The two sequences first, since everything below is numbered from them.

Target, a bacterial aminoglycoside nucleotidyltransferase: MSRINPEDVVDFYKSLENLGIKIWIDGGFSVDALLGEQTRKHLDLDIAINQEDMVSLVRFLATEGYKEIRRDNEYNLVFGDKIGREIDIHAFISDKEGNIVGGIMYPTQSLTGLGTINGHLVRCISPEHMVKFLAQWVHKHPHKYLYVISSLCQKFSIEYPKEYIDVKKLY

Starting binder, an 80-residue helical minibinder: EDELFDIVRRIGKLSPADMEKVREFLQSFYDVEDDGEDDDDAEALKKLVFDVAKKARGDPAKYKELLSRLQEILDEAAQQ

Computed backbone of the complex, before any changes:
Amino acid sequence: MSRINPEDVVDFYKSLENLGIKIWIDGGFSVDALLGEQTRKHLDLDIAINQEDMVSLVRFLATEGYKEIRRDNEYNLVFGDKIGREIDIHAFISDKEGNIVGGIMYPTQSLTGLGTINGHLVRCISPEHMVKFLAQWVHKHPHKYLYVISSLCQKFSIEYPKEYIDVKKLY
Amino acid sequence: EDELFDIVRRIGKLSPADMEKVREFLQSFYDVEDDGEDDDDAEALKKLVFDVAKKARGDPAKYKELLSRLQEILDEAAQQ
Repeated sequence: MSRINPEDVVDFYKSLENLGIKIWIDGGFSVDALLGEQTRKHLDLDIAINQEDMVSLVRFLATEGYKEIRRDNEYNLVFGDKIGREIDIHAFISDKEGNIVGGIMYPTQSLTGLGTINGHLVRCISPEHMVKFLAQWVHKHPHKYLYVISSLCQKFSIEYPKEYIDVKKLY
Repeated sequence: EDELFDIVRRIGKLSPADMEKVREFLQSFYDVEDDGEDDDDAEALKKLVFDVAKKARGDPAKYKELLSRLQEILDEAAQQ
């Protein structure tokens, strides 16, 4: 049962776009965006943001009733509101060529995904990098990730990772 | 499309009542317990399906029975 639903994600994304704050949808909602449908309920919304926009983002979140509830490090903050919706923020540092050189070290080409949530176009993680990431964890959560990896590989013509093949054999 | 993946996708769309039918079947099929790891009912049920499928994997007749029975339950749920 997700505390943030797709409608919340779209409202949040649009509000940030209107303020000139650029984000990328990450995590479970990035998978959903790439596939064009919600694959499961998600506990929180993961986003990537350039560190230079963090102050503006935090100010906006405060106006929406969010407060910092956890800080894993200076680049990974979690904000929650009164009804328990959570936004997990991952801040990266880029150089003037757009390469990620600090903060949360997203692979440089990973921030190139485009997808839809409730028909609204969003920036997200690329399908190739989502597959690579999910493959690292498929052994722990095969019920969550096997069919998602399969769907992404089929939709985007991506070669099935070895981790997927190895785990799929067990089922 | 893989039969197990089809089942997992369809479980995500079930009503709570229909999820309970699936859970009761799985528990009767093998004496297994849901370990309560996931706080989402649908995700917990998908995990139980995978656990039972893995346990049945070594017995082709039992595995085929498992998938066939799950598909029957899901088909009946879709008619309602």

Enzymes of this family inactivate aminoglycoside antibiotics by attaching a nucleotide to them. The structures and the outcomes here are all computed, not measured: each effect I report rests on how a structure prediction model rates the interface.

The target's site has three parts: a helical stretch from Pro142 to Gln154, the C-terminal segment from Tyr164 to Tyr171, and a loop around Thr39 to Leu43. It offers greasy and aromatic surface (Leu146, Tyr147, Tyr171) ringed by positive charge (Arg40, Lys41, Lys144, Lys168).

The starting binder covers it mostly with helices 1 and 3. Its Phe5 and Phe50 sit against the greasy middle, Asp2 and Asp38 form salt bridges with the target's Lys168 and Lys144, and Tyr63 on helix 4 reaches the target's Tyr171. Each mutant below is built on the template, meaning the best design so far, which at first is the starting binder.

## Mutant 1: Leu4Ile and Asp38Pro

In the template, Leu4 on helix 1 lies against the target's Tyr171, and Asp38, in the loop before helix 3, forms a salt bridge with the target's Lys144.

For the Leu4Ile and Asp38Pro variant, the interface with the target is predicted to bind far worse. Ile4 keeps only a faint touch on Lys168 and Tyr171, Pro38 has no lasting contact, and the binder's Arg9 loses its hydrogen bond to Ser151. Proline has no charge to offer Lys144, which probably contributes, but the two changes can't be separated. The template stays as it was.

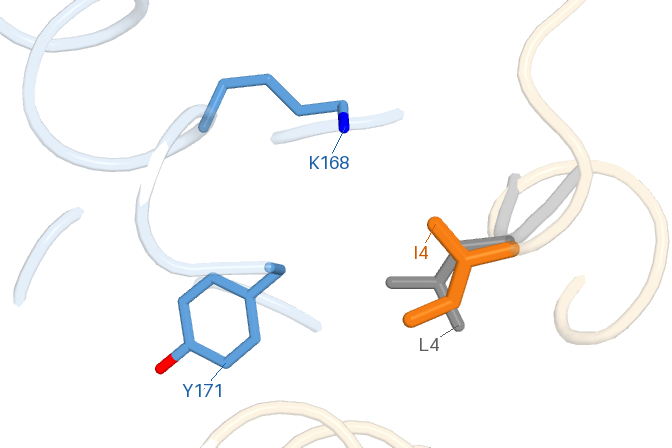
Leu4Ile in close-up, with the old side chain in gray, the new one in orange, and the target's Lys168 and Tyr171 in blue. Each close-up shows one of several predicted models, with close polar atoms joined by dashes; a bond that most other predictions lack is treated as absent in the text.

## Mutant 2: Asp40Phe, Lys54Ala and Tyr63Phe

Asp40, in the same loop, has a marginal contact with the target's Lys41. Lys54 on helix 3 rests on Tyr171, and Tyr63 both lies against Tyr171 and hydrogen-bonds to its backbone.

Assuming the binder acquires Asp40Phe, Lys54Ala and Tyr63Phe, the complex with the target is predicted to be far less stable. The model no longer places the binder with confidence, so there are no new contacts to interpret. One plausible factor is that phenylalanine lacks the hydroxyl that lets Tyr63 hydrogen-bond. The template is unchanged.

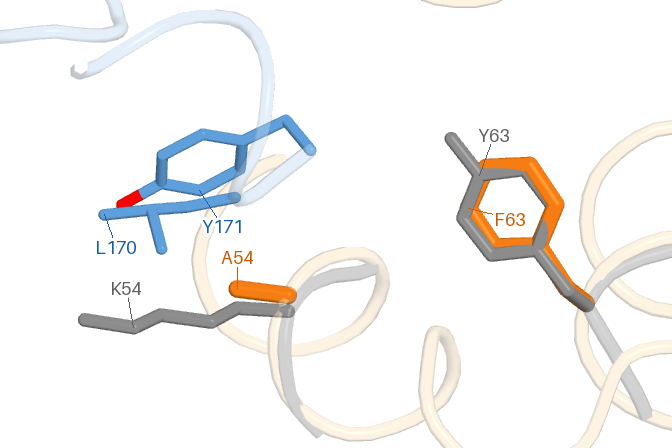
Lys54Ala and Tyr63Phe, with the variant laid onto the earlier design's pose, beside the target's Leu170 and Tyr171.

## Mutant 3: Asp40Phe, Lys47Arg and Tyr63Gln

Asp40 and Tyr63 have the roles just described. Lys47 on helix 3 lies against the target's His143.

The way I see it, Asp40Phe with Lys47Arg and Tyr63Gln is a heavy predicted loss for binding. Arg47 still covers His143, but Phe40 finds no stable partner and Gln63 only grazes Tyr171. Losing the aromatic ring and the hydrogen bond at position 63 is a likely part of the cost, though the trio can't be split. The template carries on as before.

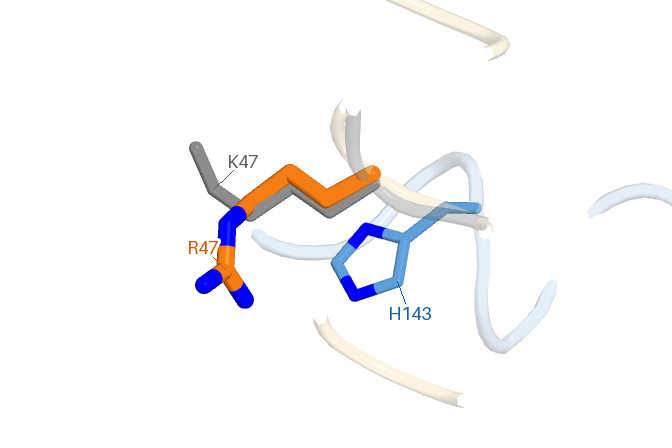
Lys47Arg next to the target's His143.

## Mutant 4: Arg9Tyr, Asp40Ser and Arg57Tyr

Arg9 on helix 1 lies along the target's Tyr147 and hydrogen-bonds to Ser151. Asp40 makes its slight contact with Lys41, and Arg57 on helix 3 sits on Tyr171.

For the Arg9Tyr, Asp40Ser and Arg57Tyr variant, the interface with the target is predicted to bind far worse. The binder's placement is again uncertain, so the contacts can't say which change matters most. Two long, charged side chains are gone at once, which may be part of it. The template is kept.

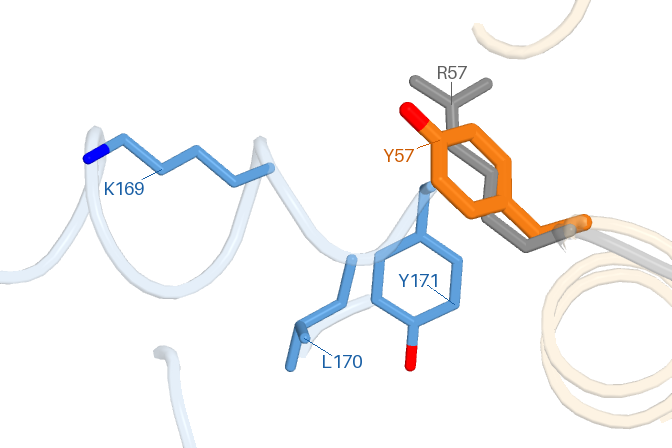
Arg57Tyr near the target's Lys169, Leu170 and Tyr171.

## Mutant 5: Asp2Gln and Asp40Asn

Asp2, near the binder's N-terminus, forms the salt bridge with the target's Lys168. Asp40 lightly touches Lys41.

Assuming the binder acquires Asp2Gln and Asp40Asn, the complex with the target is predicted to be far less stable. No trustworthy pose comes out. Both changes swap an acid for a neutral amide close to a target lysine, so lost charge attraction is the natural suspect. The template stands.

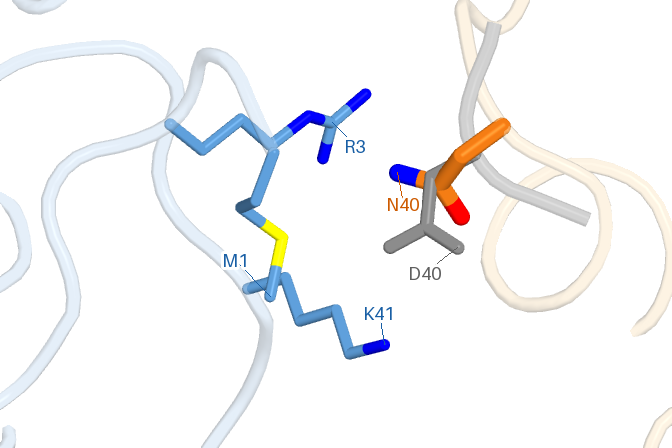
Asp40Asn with the target's Met1, Arg3 and Lys41.

## Mutant 6: Phe5Trp and Tyr63Glu

Phe5 on helix 1 is buried among the target's Leu146, Tyr147, Ser150, Tyr164 and Lys168. Tyr63 holds Tyr171 by contact and hydrogen bond.

The way I see it, Phe5Trp plus Tyr63Glu is a large predicted loss for binding. The model can't settle on a pose here either. Tryptophan may be too bulky for the space Phe5 fills, and glutamate removes the ring at 63, but neither effect is isolated. The template does not move.

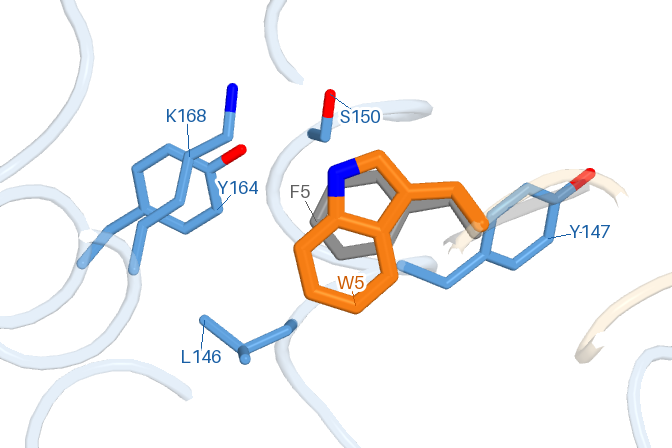
Phe5Trp among the target's Leu146, Tyr147, Ser150, Tyr164 and Lys168.

## Mutant 7: Asp38Glu

This is a single change. Asp38 forms the salt bridge with the target's Lys144.

For the Asp38Glu variant, the interface with the target is predicted to bind better. Glu38 keeps the salt bridge and adds a hydrogen bond to His143, while the binder's Asp40 now pairs with Lys41. The likely reason is that glutamate keeps the charge and reaches a little further. Asp38Glu enters the template.

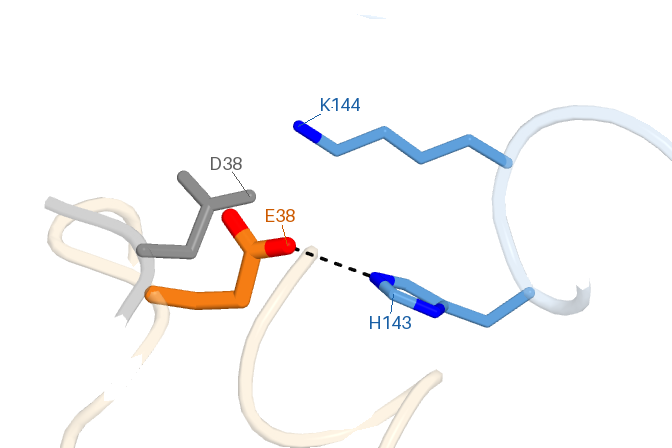
Asp38Glu facing the target's His143 and Lys144.

## Mutant 8: Glu38Asn

The same position again. Glu38 now holds both His143 and Lys144 of the target.

Assuming the binder acquires Glu38Asn, the complex with the target is predicted to be less stable. Asn38 only brushes His143 and Lys144, Asp40 loses its salt bridge with Lys41, and the binder's Lys54 drops its contact with Leu170. Asparagine is shorter and neutral, so it can't form a salt bridge with Lys144. The template keeps Glu38.

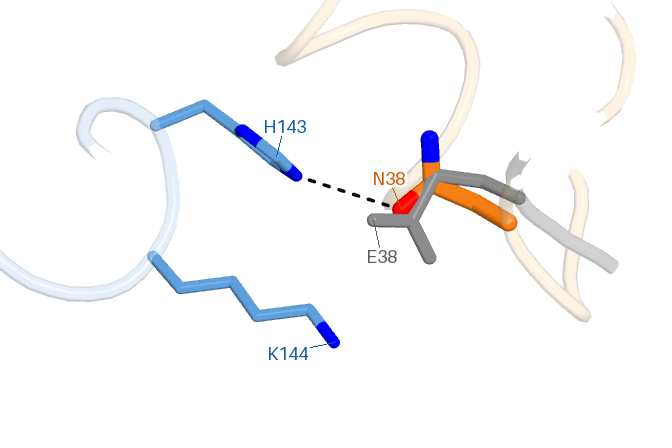
Glu38Asn facing the target's His143 and Lys144.

## Mutant 9: Glu43Asp and Lys46Arg

Both residues are on helix 3. Glu43 lies against the target's Arg40, and Lys46 has only weak contacts with Thr39, Arg40, His143 and Tyr147.

The way I see it, Glu43Asp with Lys46Arg is a predicted gain for binding. Asp43 forms a salt bridge with Arg40 and also meets Lys144, while Arg46 settles on His143. Elsewhere, Asp40 trades its salt bridge with Lys41 for plain contact, and Lys54 loses Leu170. The new charge pairing probably helps, but the two changes share the credit. Both join the template.

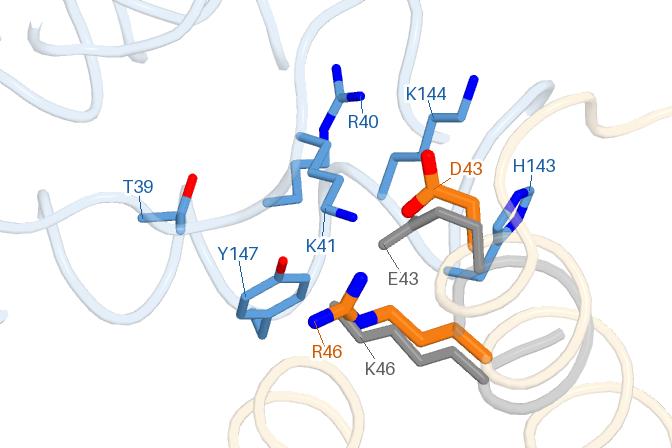
Glu43Asp and Lys46Arg with the target's Thr39, Arg40, Lys41, His143, Lys144 and Tyr147.

## Mutant 10: Phe5Leu, Val8Ala and Arg57Lys

Phe5 fills the greasy patch described above, Val8 on helix 1 lies against the target's Tyr147, and Arg57 rests on Tyr171.

For the Phe5Leu, Val8Ala and Arg57Lys variant, the interface with the target is predicted to bind better. Leu5 keeps Leu146, Tyr147 and Lys168 but gives up Ser150 and Tyr164. Ala8 and Lys57 keep their partners, Asp2 gains contact with Lys168, and Arg46 now reaches Tyr147. Smaller side chains on helix 1 may let it fit more comfortably, though nothing here isolates that. All three changes go into the template.

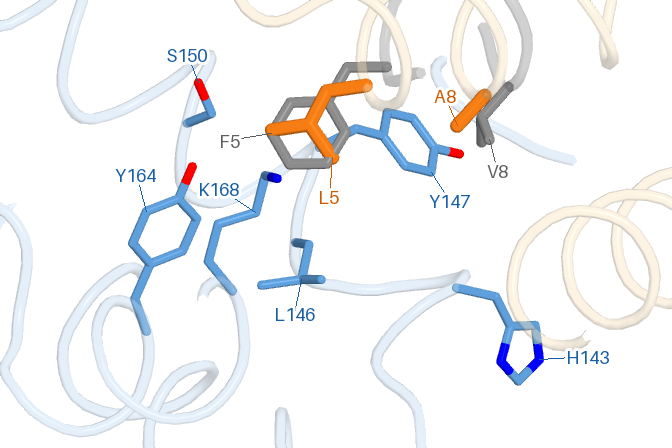
Phe5Leu and Val8Ala with the target's His143, Leu146, Tyr147, Ser150, Tyr164 and Lys168.

## Mutant 11: Asp39Leu, Asp43Ser and Lys54Asp

Asp39, in the loop, makes slight contact with the target's Arg3 and Leu43. Asp43 holds Arg40 and Lys144, and Lys54 lies on Tyr171.

Assuming the binder acquires Asp39Leu, Asp43Ser and Lys54Asp, the complex with the target is predicted to be far less stable. Leu39 does gain contact with Lys41, His42 and Leu43. Against that, Ser43 has no salt bridge, Asp54 scarcely meets Tyr171, and Arg46 and Lys57 lose His143 and Tyr171. Removing the acid that faces Arg40 is a likely contributor, not a proven one. The template stays put.

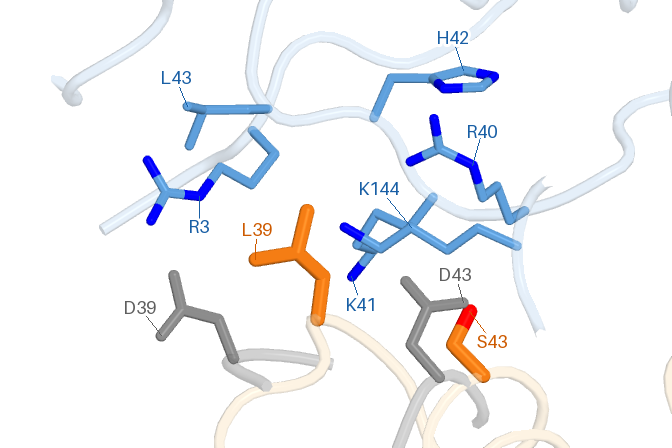
Asp39Leu and Asp43Ser with the target's Arg3, Arg40, Lys41, His42, Leu43 and Lys144.

## Mutant 12: Tyr63His

Tyr63 is changed alone this time, from its contact and backbone hydrogen bond with the target's Tyr171.

The way I see it, Tyr63His is a predicted non-event for binding. His63 keeps the hydrogen bond to the backbone of Tyr171 but not the broader contact. Lys57 picks up Leu170, while Asp2 loses some contact with Lys168. Histidine is also a polar ring, which may be why the swap is tolerated. With no improvement, the template retains Tyr63.

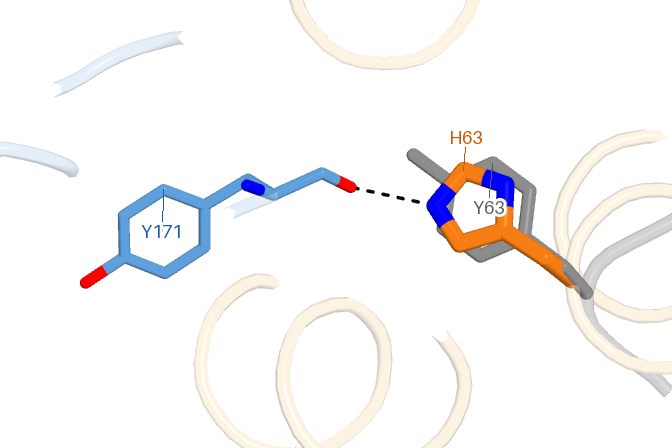
Tyr63His beside the target's Tyr171.

## Mutant 13: Phe50Trp

Phe50, on helix 3, is wedged among the target's Pro142, His143, Leu146 and Tyr171.

For the Phe50Trp variant, the interface with the target is predicted to bind far worse. Trp50 still meets His143, Leu146 and Tyr171 but loses Pro142. Contacts made by Asp2, Arg46 and Tyr63 also disappear, although Asp40 gains a hydrogen bond to the backbone of Lys41. The larger ring probably doesn't fit without disturbing its neighbors. Phe50 remains in the template.

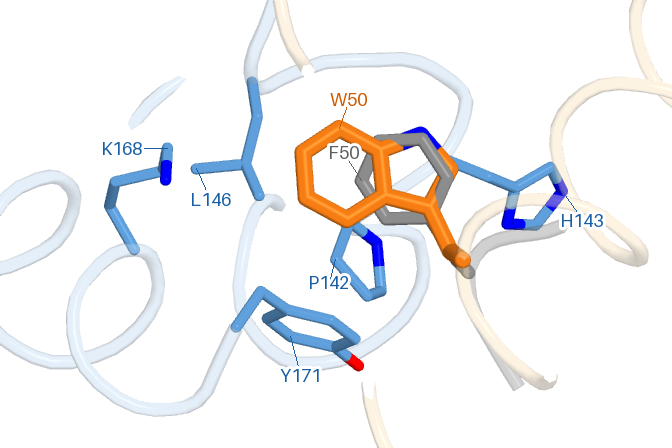
Phe50Trp with the target's Pro142, His143, Leu146, Lys168 and Tyr171.

## Mutant 14: Asp2His

Asp2 both touches the target's Lys168 and forms a salt bridge with it.

Assuming the binder acquires Asp2His, the complex with the target is predicted to be less stable. His2 still lies against Lys168, but the salt bridge is gone. Leu5 shifts from Lys168 to Tyr164, and Tyr63 loses its contact with the Tyr171 side. Histidine brings no negative charge to a lysine, which fits the drop. Asp2 stays in the template.

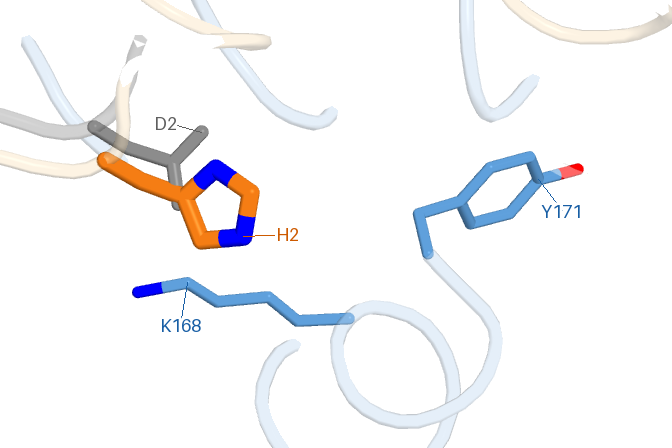
Asp2His with the target's Lys168 and Tyr171.

## Mutant 15: Ala53Val and Tyr63His

Ala53 on helix 3 has no stable contact with the target. Tyr63 holds Tyr171 as before.

The way I see it, Ala53Val with Tyr63His is neutral for binding, as far as the prediction goes. Val53 now lies against Tyr171, His63 keeps its backbone hydrogen bond, and Lys54 gains Leu170. The added greasy contact may simply offset what His63 gives up. The template is unchanged.

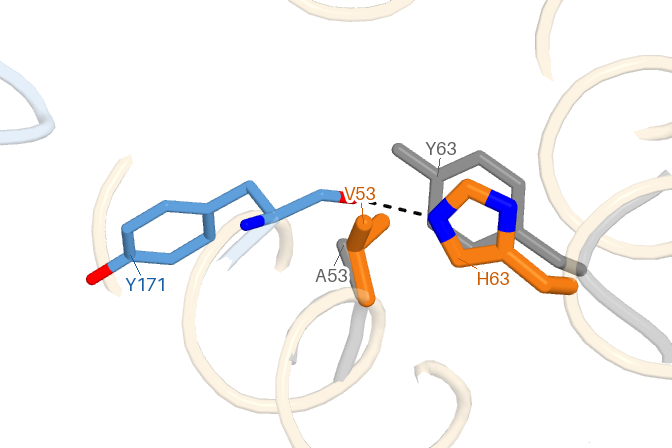
Ala53Val and Tyr63His around the target's Tyr171.

## Mutant 16: Lys54Arg

Lys54 lies on the target's Tyr171.

For the Lys54Arg variant, the interface with the target is predicted to bind no differently. Arg54 keeps Tyr171 and adds Leu170. The change preserves both length and positive charge, so a small effect is reasonable. Lys54 stays in the template.

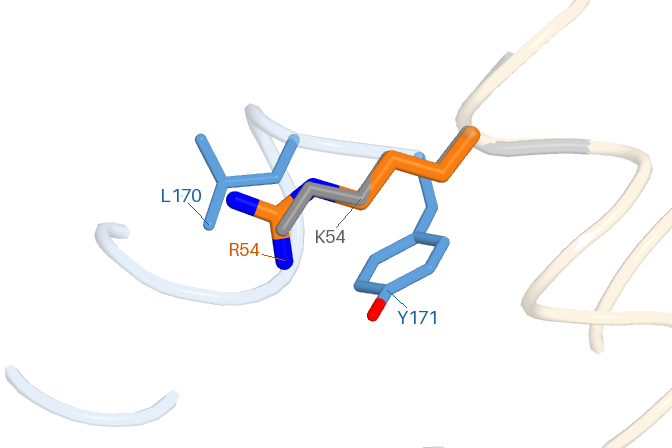
Lys54Arg with the target's Leu170 and Tyr171.

## Mutant 17: Pro16Glu and Ala53Val

Neither Pro16, on helix 2, nor Ala53 has a stable contact with the target.

Assuming the binder acquires Pro16Glu and Ala53Val, the complex with the target is predicted to be as stable as before. Glu16 still meets nothing, and Val53 just grazes Tyr171. Leu5 gains Tyr164 and Asp39 gains Leu43, yet the prediction doesn't shift. Changes this far from the main contacts probably have little to act on. The template is retained.

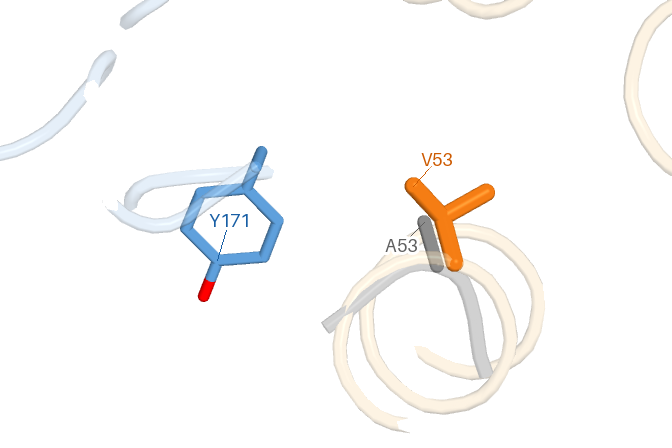
Ala53Val near the target's Tyr171.

## Where the template ends up

The best design overall is the one from mutant 10, carrying Phe5Leu, Val8Ala, Asp38Glu, Glu43Asp, Lys46Arg and Arg57Lys. It is predicted to bind far better than the starting binder, with a confidently modelled interface. Whether it binds in reality is unknown.

Final binder: EDELLDIARRIGKLSPADMEKVREFLQSFYDVEDDGEEDDDADALRKLVFDVAKKAKGDPAKYKELLSRLQEILDEAAQQ

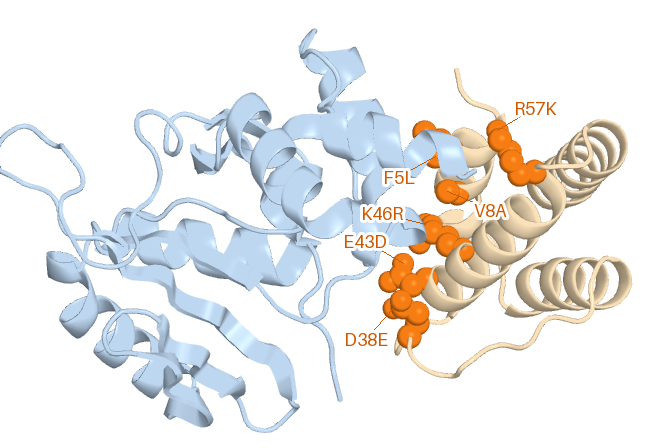
The whole final complex, with the target in pale blue, the binder in pale orange, and the side chains that differ from the start as orange spheres.

## What this target wants from a binder

The predictions favor acids facing the target's basic rim. Position 38 is the clearest case: glutamate beats both aspartate and asparagine in single changes. Position 2 favors aspartate, since histidine alone is worse. Aspartate at 43 looks good opposite Arg40, but it was only ever changed alongside other residues. Position 40 is less certain still, because every replacement there came in a group.

In the greasy middle, the predictions favor side chains that fit over side chains that are merely large. Phenylalanine suits position 50, and tryptophan there is costly on its own. Leucine at 5 and alanine at 8 belong to a set that improves the design, so their separate value is open.

Around Tyr171, position 63 favors a polar ring: tyrosine and histidine come out level, while phenylalanine, glutamine and glutamate appear only in groups that fare far worse. Position 54 accepts lysine or arginine, and lysine works at 57. Position 53 tolerates valine without gaining from it.

What to avoid, on these predictions, is neutralizing the acids at 2 and 38, or forcing a bulkier ring into position 50.